Interviewer: The target is a WYL domain-containing protein from unclassified Candidatus Bipolaricaulota.

Target sequence: MYQEIREPIDALVIYRRGAPHPLLRSFRWKQHRYDVTETNLVHPKRVGETVILCYAVSCGSDHFDIRFDTSRNQWRLEALDTSR

Starting binder: DDKVRLHLSIPDATSDADEIAEMILDVLVDEFGLDEDEKEELKDQLKKAIKAALSKIDDDDGDGGRAHINFEFDKKTKTFDPYPPDD

Predicted complex (target, then binder):
């Protein structure tokens, strides 16, 4: 089931030397903790003067579209697609 | 490399410092293989850093602020080097 959320989240990010982008390791939304099991895609998107990093991640069988606003230093859950 | 940077972004003041500390500790155990003694030593440092960051979100705006917590974790010594976030 696909849902548009568009809400800020608590995000834990790891920066590793040599990595092309920050590694989103875990996040919390609605008091639930989600551990990222796979980062399927990370790509930049230019919106006006800002760059948004778009993360397509999996937590088990659920898929999340998460965005990092580099100008606001803010992580948001844009959408999720649950297997149920 | 011996050091890794961790960034924690907390968008509102309703987050529980103890739960956040546990999330970070679980990640460190998984990523770097901490033993129980190392985990316990880091627990106090982490809780203090998170509580300090959350106190900066106090009721100035009343609708929740954002906290950004940045550390370098040294994989050899299993210690944090906290540094102030950029504005």
């Amino acid at each position: 089931m696909y849902q548009e959320i568009r809400e800020p989240i608590d995000a834990l990010v790891i920066y590793r030397r040599g990595a092309p982008h920050p590694l989103l390791r875990s996040f919390r939304w609605k008091q639930h903790r989600y551990d990222v099991t796979e980062t399927n895609l990370v790509h930049p998107k230019r919106v006006g003067e800002t760059v948004i990093l778009c993360y397509a991640v999996s937590c088990g069988s659920d898929h999340f579209d998460i965005r990092f606003d580099t100008s606001r230093n803010q992580w948001r859950l844009e959408a999720l697609d649950t297997s149920r | 490399d011996d050091k890794v940077r961790l960034h924690l972004s907390i968008p509102d003041a309703t987050s529980d410092a103890d739960e956040i500390a546990e999330m970070i500790l679980d990640v460190l155990v998984d990523e770097f293989g901490l033993d129980e003694d190392e985990k316990e030593e880091l627990k106090d440092q982490l809780k203090k850093a998170i509580k300090a960051a959350l106190s900066k979100i106090d009721d100035d705006d009343g609708d929740g602020g954002r906290a950004h917590i940045n550390f370098e974790f040294d994989k050899k010594t299993k210690t944090f080097d906290p540094y102030p976030p950029d504005d």

All structures and binding outcomes here are computed, not measured.

The first variant carries R5K, L6N and D26N. Binder Arg5 pairs backbones with target Tyr15, Leu6 rests on target Ile14, and Asp26 forms a salt bridge with target Arg33. Any predicted binding penalty?

Designer: Yes, a large one, and no reliable pose emerges. Losing both a hydrophobic contact and a charge pair may be responsible.

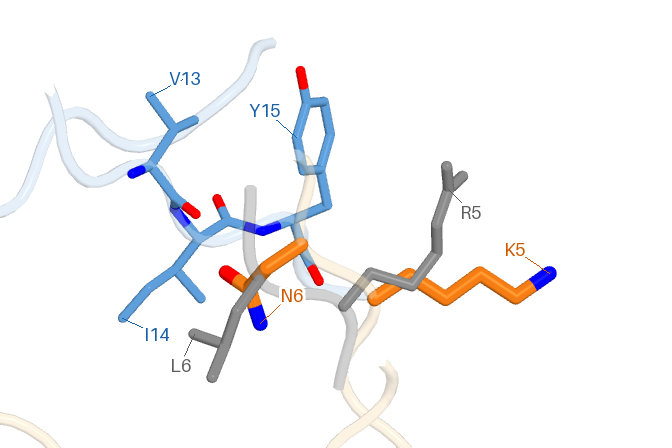
L6N and R5K, overlaid on the earlier pose near target Val13, Ile14 and Tyr15, with old side chains gray, new ones orange and target residues blue. The close-ups each come from a single predicted structure, whose polar contacts are dashed; the discussion ignores those that don't recur across predictions.

Interviewer: Take R5K with L8A and D26R, where binder Leu8 packs against target Leu12. Does predicted binding retain, exceed or fall short of the parent sequence's level?

Designer: It falls far short, with no dependable placement. Alanine offers little packing, and an arginine facing target Arg33 probably turns attraction into repulsion.

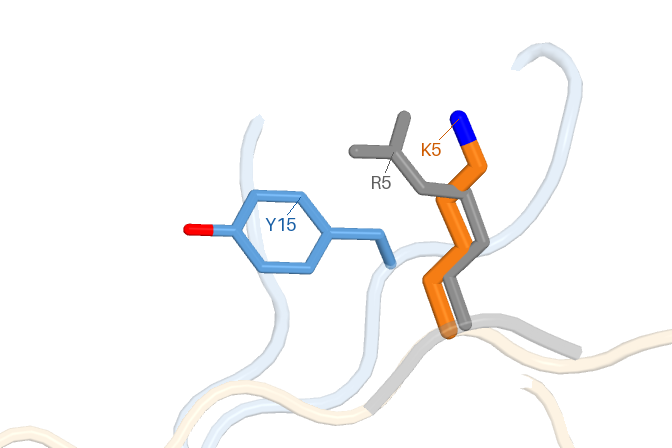
R5K beside target Tyr15.

Interviewer: Now V4I, S9V and D26N. Binder Val4 grazes target Ile14 and Tyr15, and Ser9 pairs backbones with target Ala11. Tighter or looser in the prediction?

Designer: Looser, and the pose is uncertain. Neutralizing binder Asp26 is one suspect among these mutations.

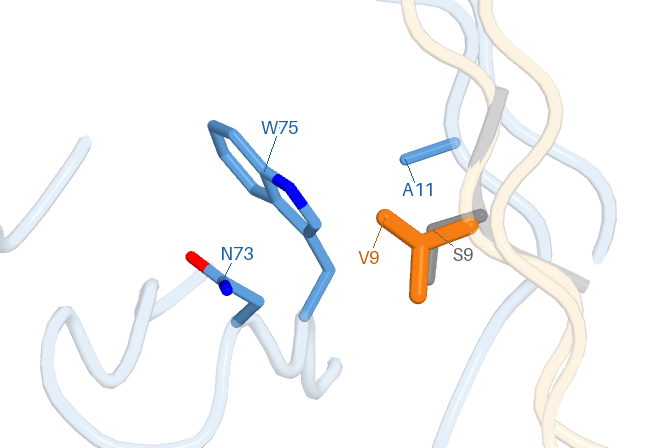
S9V near target Ala11, Asn73 and Trp75.

Interviewer: V4L and L8V alter the binder strand residues by target Ile14 and Leu12. Do they disrupt the modelled association?

Designer: No, they promote it, and this becomes the parent sequence. Both new side chains touch the target only lightly, and binder Glu31 loses its salt bridge to target Arg25. The contacts don't explain the gain, though valine's preference for strands might help.

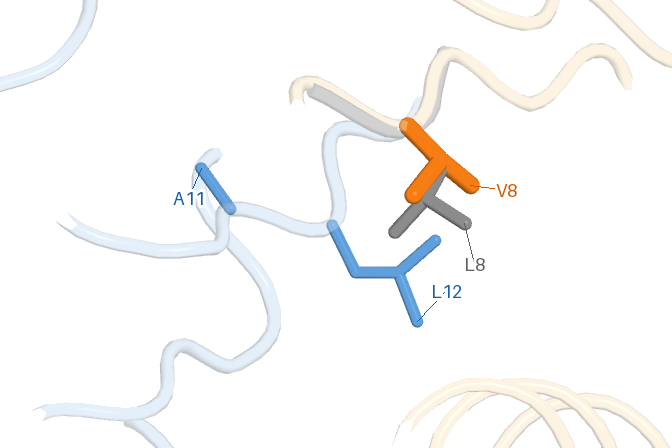
L8V beside target Ala11 and Leu12.

Interviewer: Next come R5K and V8T. Binder Arg5 lies against target Tyr15, and Val8 brushes target Ala11 and Leu12. Is this a predicted gain-of-binding variant?

Designer: No, it loses binding. Lysine keeps arginine's contacts and threonine hydrogen-bonds to target Ala11's backbone, but binder Leu6 leaves target Ile14 and binder Ser15 releases target Asp10. A polar group may sit poorly near target Leu12.

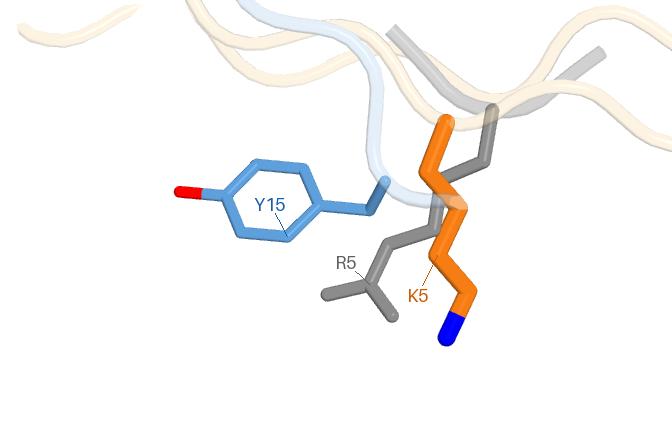
R5K against target Tyr15.

Interviewer: What about R5V, again at target Tyr15, with I24L, where the binder's helix meets target Leu12? Any computed penalty?

Designer: Yes, a penalty. Both positions keep their contacts, but binder Leu6 loses target Leu12 and binder Met23 loses target Phe27. Altered side-chain shapes may disturb neighboring packing.

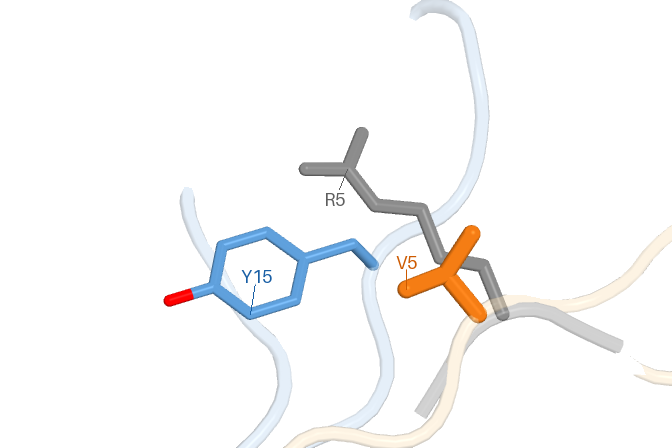
R5V beside target Tyr15.

Interviewer: Consider L6H, P11I and S15T. Binder Leu6 covers target Leu12 and Ile14, Pro11 sits against target Pro8, Ile9 and Asp10, and Ser15 hydrogen-bonds to that aspartate. How does predicted binding compare with the parent sequence?

Designer: It falls far short, without a credible pose. Like asparagine earlier, histidine may be too polar for Leu6's site, though the loop mutations could also matter.

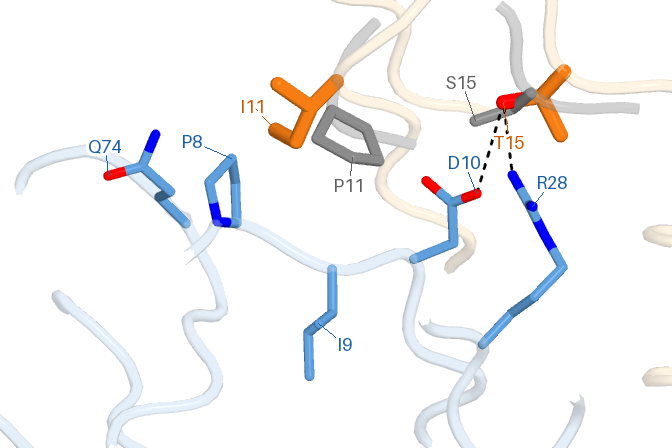
P11I and S15T near target Pro8, Ile9, Asp10 and Arg28.

Interviewer: Then L4K, E19D and E31Q. Binder Leu4 skims target Ile14, while Glu19 and Glu31 form salt bridges with target Arg28 and Arg16, respectively. Tighter or looser, as modelled?

Designer: Much looser, with no settled pose. Aspartate shortens one acid and glutamine neutralizes the other, which could weaken both bridges.

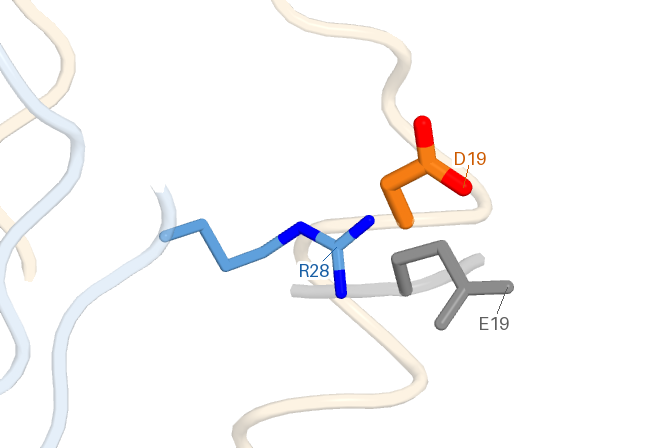
E19D near target Arg28.

Interviewer: L4I, V27I and E31S revisit two of those sites and change binder Val27, which packs against target Leu12 and Arg25. Is predicted association disrupted?

Designer: Yes, severely, leaving the placement unclear. Serine cannot replace the acid's charge, and isoleucine may crowd Val27's site.

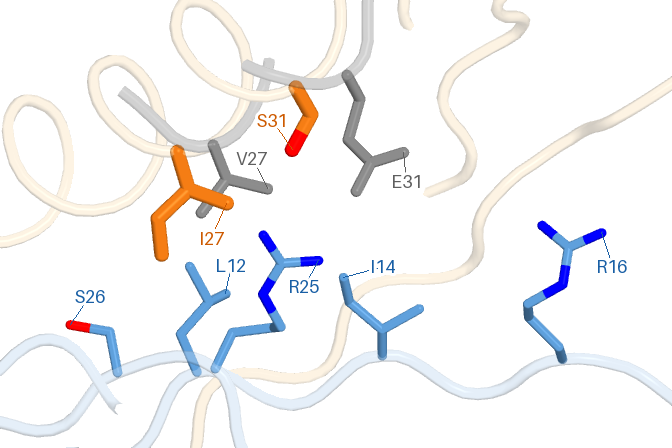
V27I and E31S near target Leu12, Ile14, Arg16 and Arg25.

Interviewer: P11R, I20K and V27R change the binder's loop proline, that same valine, and Ile20, which grazes target Asp10. Should we expect a gain of binding?

Designer: No, a large loss, with no trustworthy pose. Arginine at binder position 27 would put positive charge between hydrophobic Leu12 and positive Arg25 on the target, a likely mismatch.

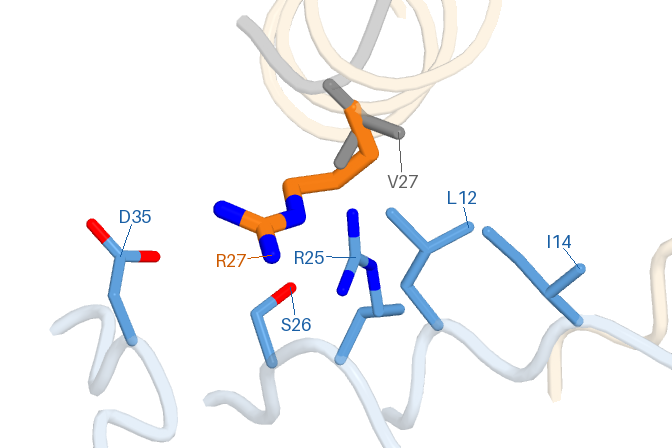
V27R near target Leu12, Ile14 and Arg25.

Interviewer: Now S9R and E22D. Binder Ser9 pairs with target Ala11, and Glu22 only brushes target Arg33. Any predicted penalty?

Designer: Yes. Yet binder Arg9 keeps the pairing and reaches target Asn73 and Trp75, Asp22 still brushes target Arg33, and binder Glu31 regains target Arg25. These contacts leave the loss unexplained.

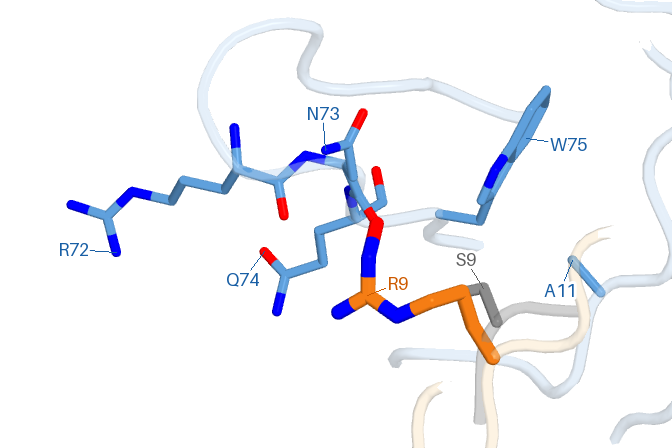
S9R near target Ala11, Asn73 and Trp75.

Interviewer: Take H7W with V8A. Binder His7 pairs backbones with target Val13 and leans on target Tyr15, while Val8 lightly meets target Ala11 and Leu12. Does computed binding match, exceed or trail the parent sequence?

Designer: It trails. Tryptophan spreads over target Val13, Tyr15, Phe68, Asn73 and Trp75, and alanine keeps the light contacts, but binder Leu6 loses target Ile14. Extra bulk beside a shrunken neighbor may unsettle the strand.

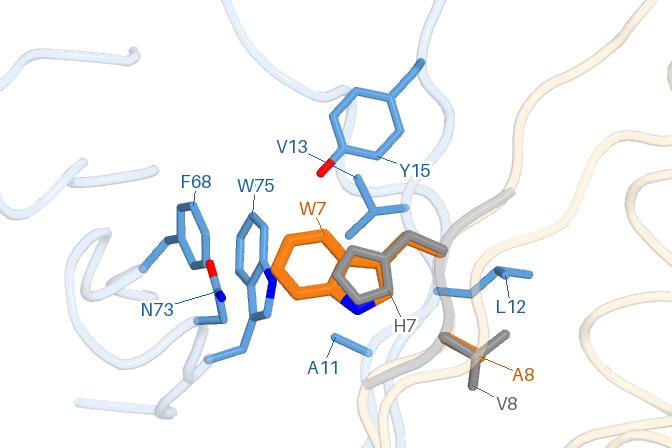
H7W and V8A near target Leu12, Val13, Tyr15, Phe68 and Trp75.

Interviewer: Next are I20R, E22N and M23L. Binder Ile20 and Glu22 make only glancing contact, while Met23 lies across target Leu12, Ser26, Phe27 and Arg33. Tighter or looser by prediction?

Designer: Far looser, with no convincing pose. Branched leucine may fit less well than flexible methionine, and replacing Ile20 could harm the binder's own packing.

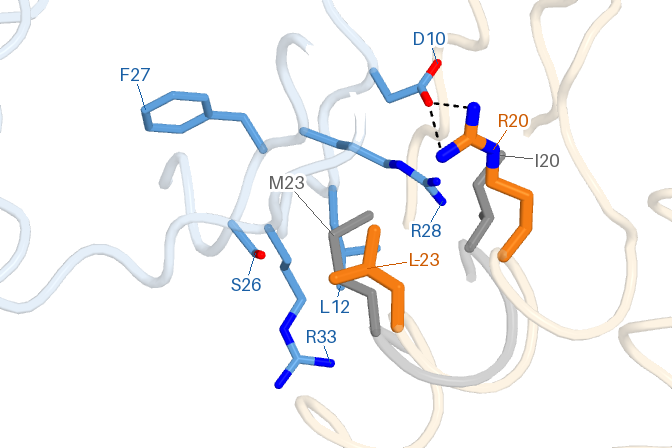
M23L and I20R near target Asp10, Leu12, Phe27 and Arg33.

Interviewer: E22R, M23F and D26N change three binder residues that all meet target Arg33, the last through a salt bridge. Is modelled association disrupted?

Designer: Yes. Phenylalanine keeps methionine's partners and adds target Arg28, but binder Arg22 finds no steady contact and Asn26 merely grazes target Arg33. Other contacts shift both ways. Removing acids near that arginine probably costs more than any added packing returns.

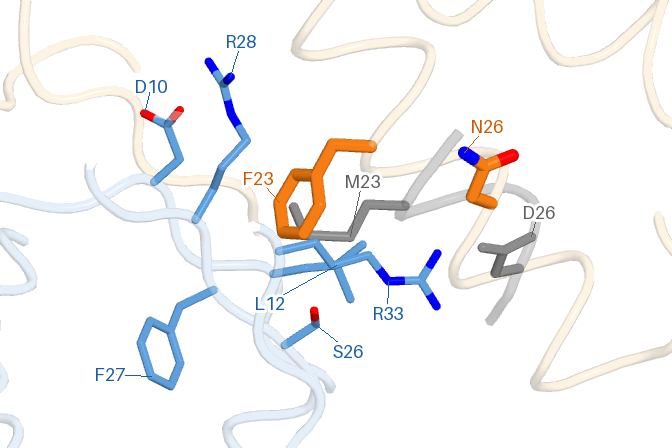
M23F and D26N near target Leu12, Phe27, Arg28 and Arg33.

Interviewer: Consider S15M, E19L and D26E. The original binder residues bond to target Asp10, Arg28 and Arg33, respectively. A predicted gain of binding?

Designer: No, a large loss. Methionine packs against target Asp10 and Arg28, but the hydrogen bond and both salt bridges disappear. Even glutamate hardly reaches target Arg33, suggesting that geometry matters alongside charge.

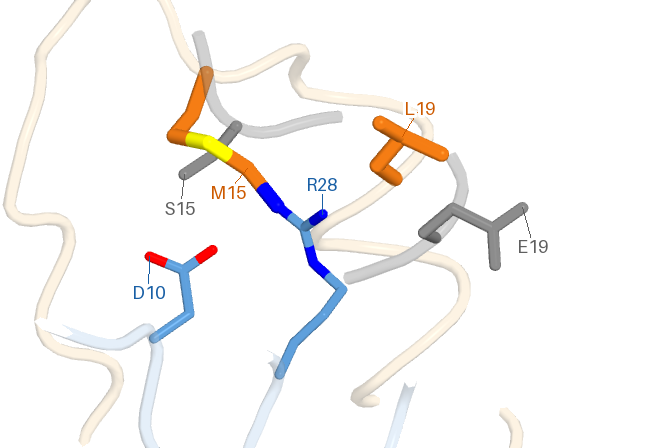
S15M and E19L near target Asp10 and Arg28.

Interviewer: Now T14D and H68N. Binder Thr14 has no stable target contact, while His68 packs against target Asn73 and hydrogen-bonds to its backbone. Any computed penalty?

Designer: None; it's a bonus, and both mutations join the parent sequence. Binder Asp14 has no steady partner either, and Asn68 just brushes target Arg72 and Asn73. Direct contacts don't account for this, though added negative charge may suit the arginine-rich surface.

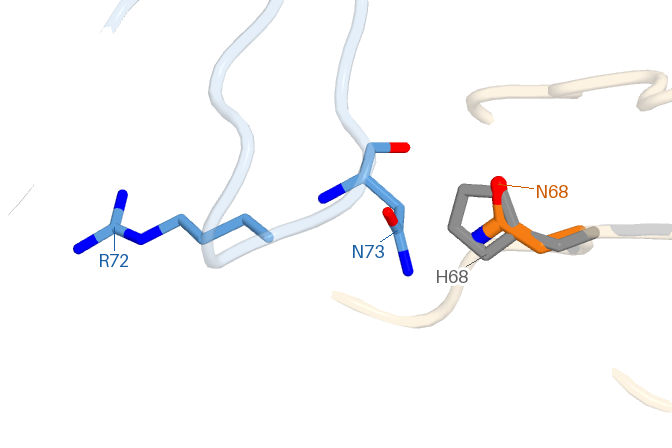
H68N near target Arg72 and Asn73.

Interviewer: E22Y and N68Y replace binder residues lightly touching target Arg33 and the Arg72–Asn73 pair. Is predicted binding above, below or level with the parent sequence?

Designer: Below. The tyrosines only graze target Arg33 and Asn73, although binder His7 gains packing on target Val13. The rings apparently find little to grip, and an acid is lost.

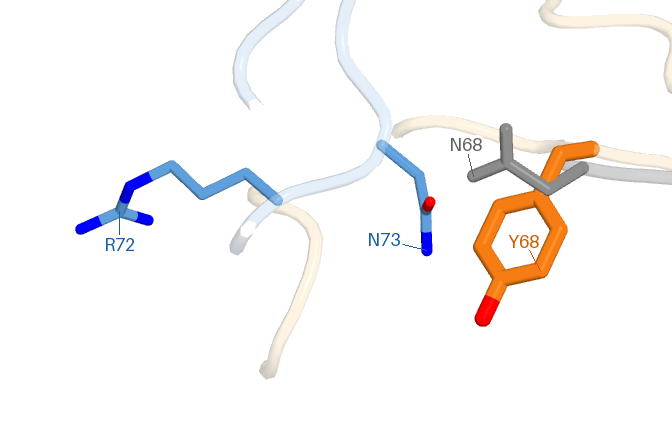
N68Y near target Arg72 and Asn73.

Interviewer: Take H7G, P11K and N70D. Binder His7 meets target Val13 and Tyr15, Pro11 rests on target Pro8 through Asp10, and Asn70 has no steady partner. Tighter or looser in the model?

Designer: Tighter, so all three carry forward. Glycine keeps the pairing with target Val13, lysine retains packing on target Pro8 and Ile9 while its backbone bonds to target Asp10, and aspartate brushes target Tyr15. Binder Arg66 and Asn68 gain hydrogen bonds to the backbone of target Arg72 and Asn73, and binder Val27 contacts target Ile14 as binder Leu4 leaves it. Removing histidine may let the surfaces settle together, but no mutation is isolated.

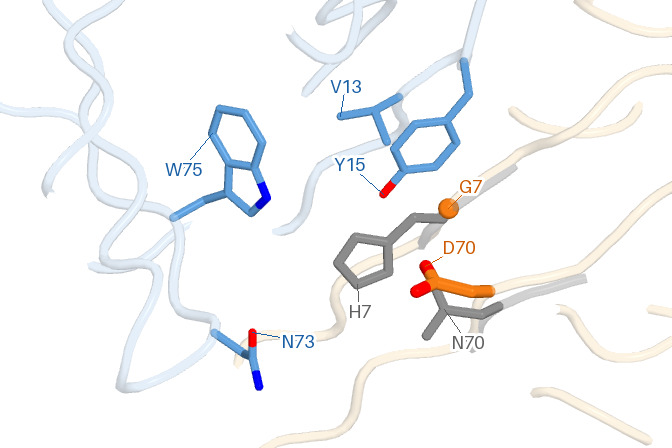
H7G and N70D near target Val13, Tyr15, Asn73 and Trp75.

Interviewer: Which design comes out best overall?

Designer: That one, combining V4L, H7G, L8V, P11K, T14D, H68N and N70D. It is predicted to bind far better than the start, with a confidently modelled interface.

Final binder: DDKLRLGVSIKDADSDADEIAEMILDVLVDEFGLDEDEKEELKDQLKKAIKAALSKIDDDDGDGGRANIDFEFDKKTKTFDPYPPDD

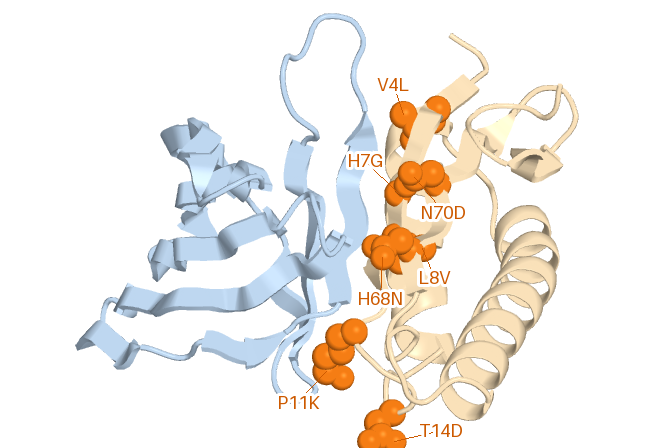
The whole final complex, with the target pale blue, the binder pale orange and side chains differing from the start as orange spheres.

Interviewer: What does this target want from a binder?

Designer: The predictions favor a strand pairing binder positions 5, 7 and 9 with the backbone of target Tyr15, Val13 and Ala11. Hydrophobic Leu6, Met23, Ile24 and Val27 on the binder cover the patch around target Leu12 and Ile14, with valine favored at position 8. Binder acids Glu19, Asp26, Asp30 and Glu31 meet target Arg28, Arg33, Arg25 and Arg16, respectively. Binder Lys11 and Ser15 hold target Asp10, while Arg66 and Asn68 bond to the target backbone at Arg72 and Asn73.

Since mutations always come in groups, individual preferences remain inferences. Still, the predictions argue against removing or resizing the bridging acids, putting polar groups on the hydrophobic patch, and adding bulky side chains simply to make more contact.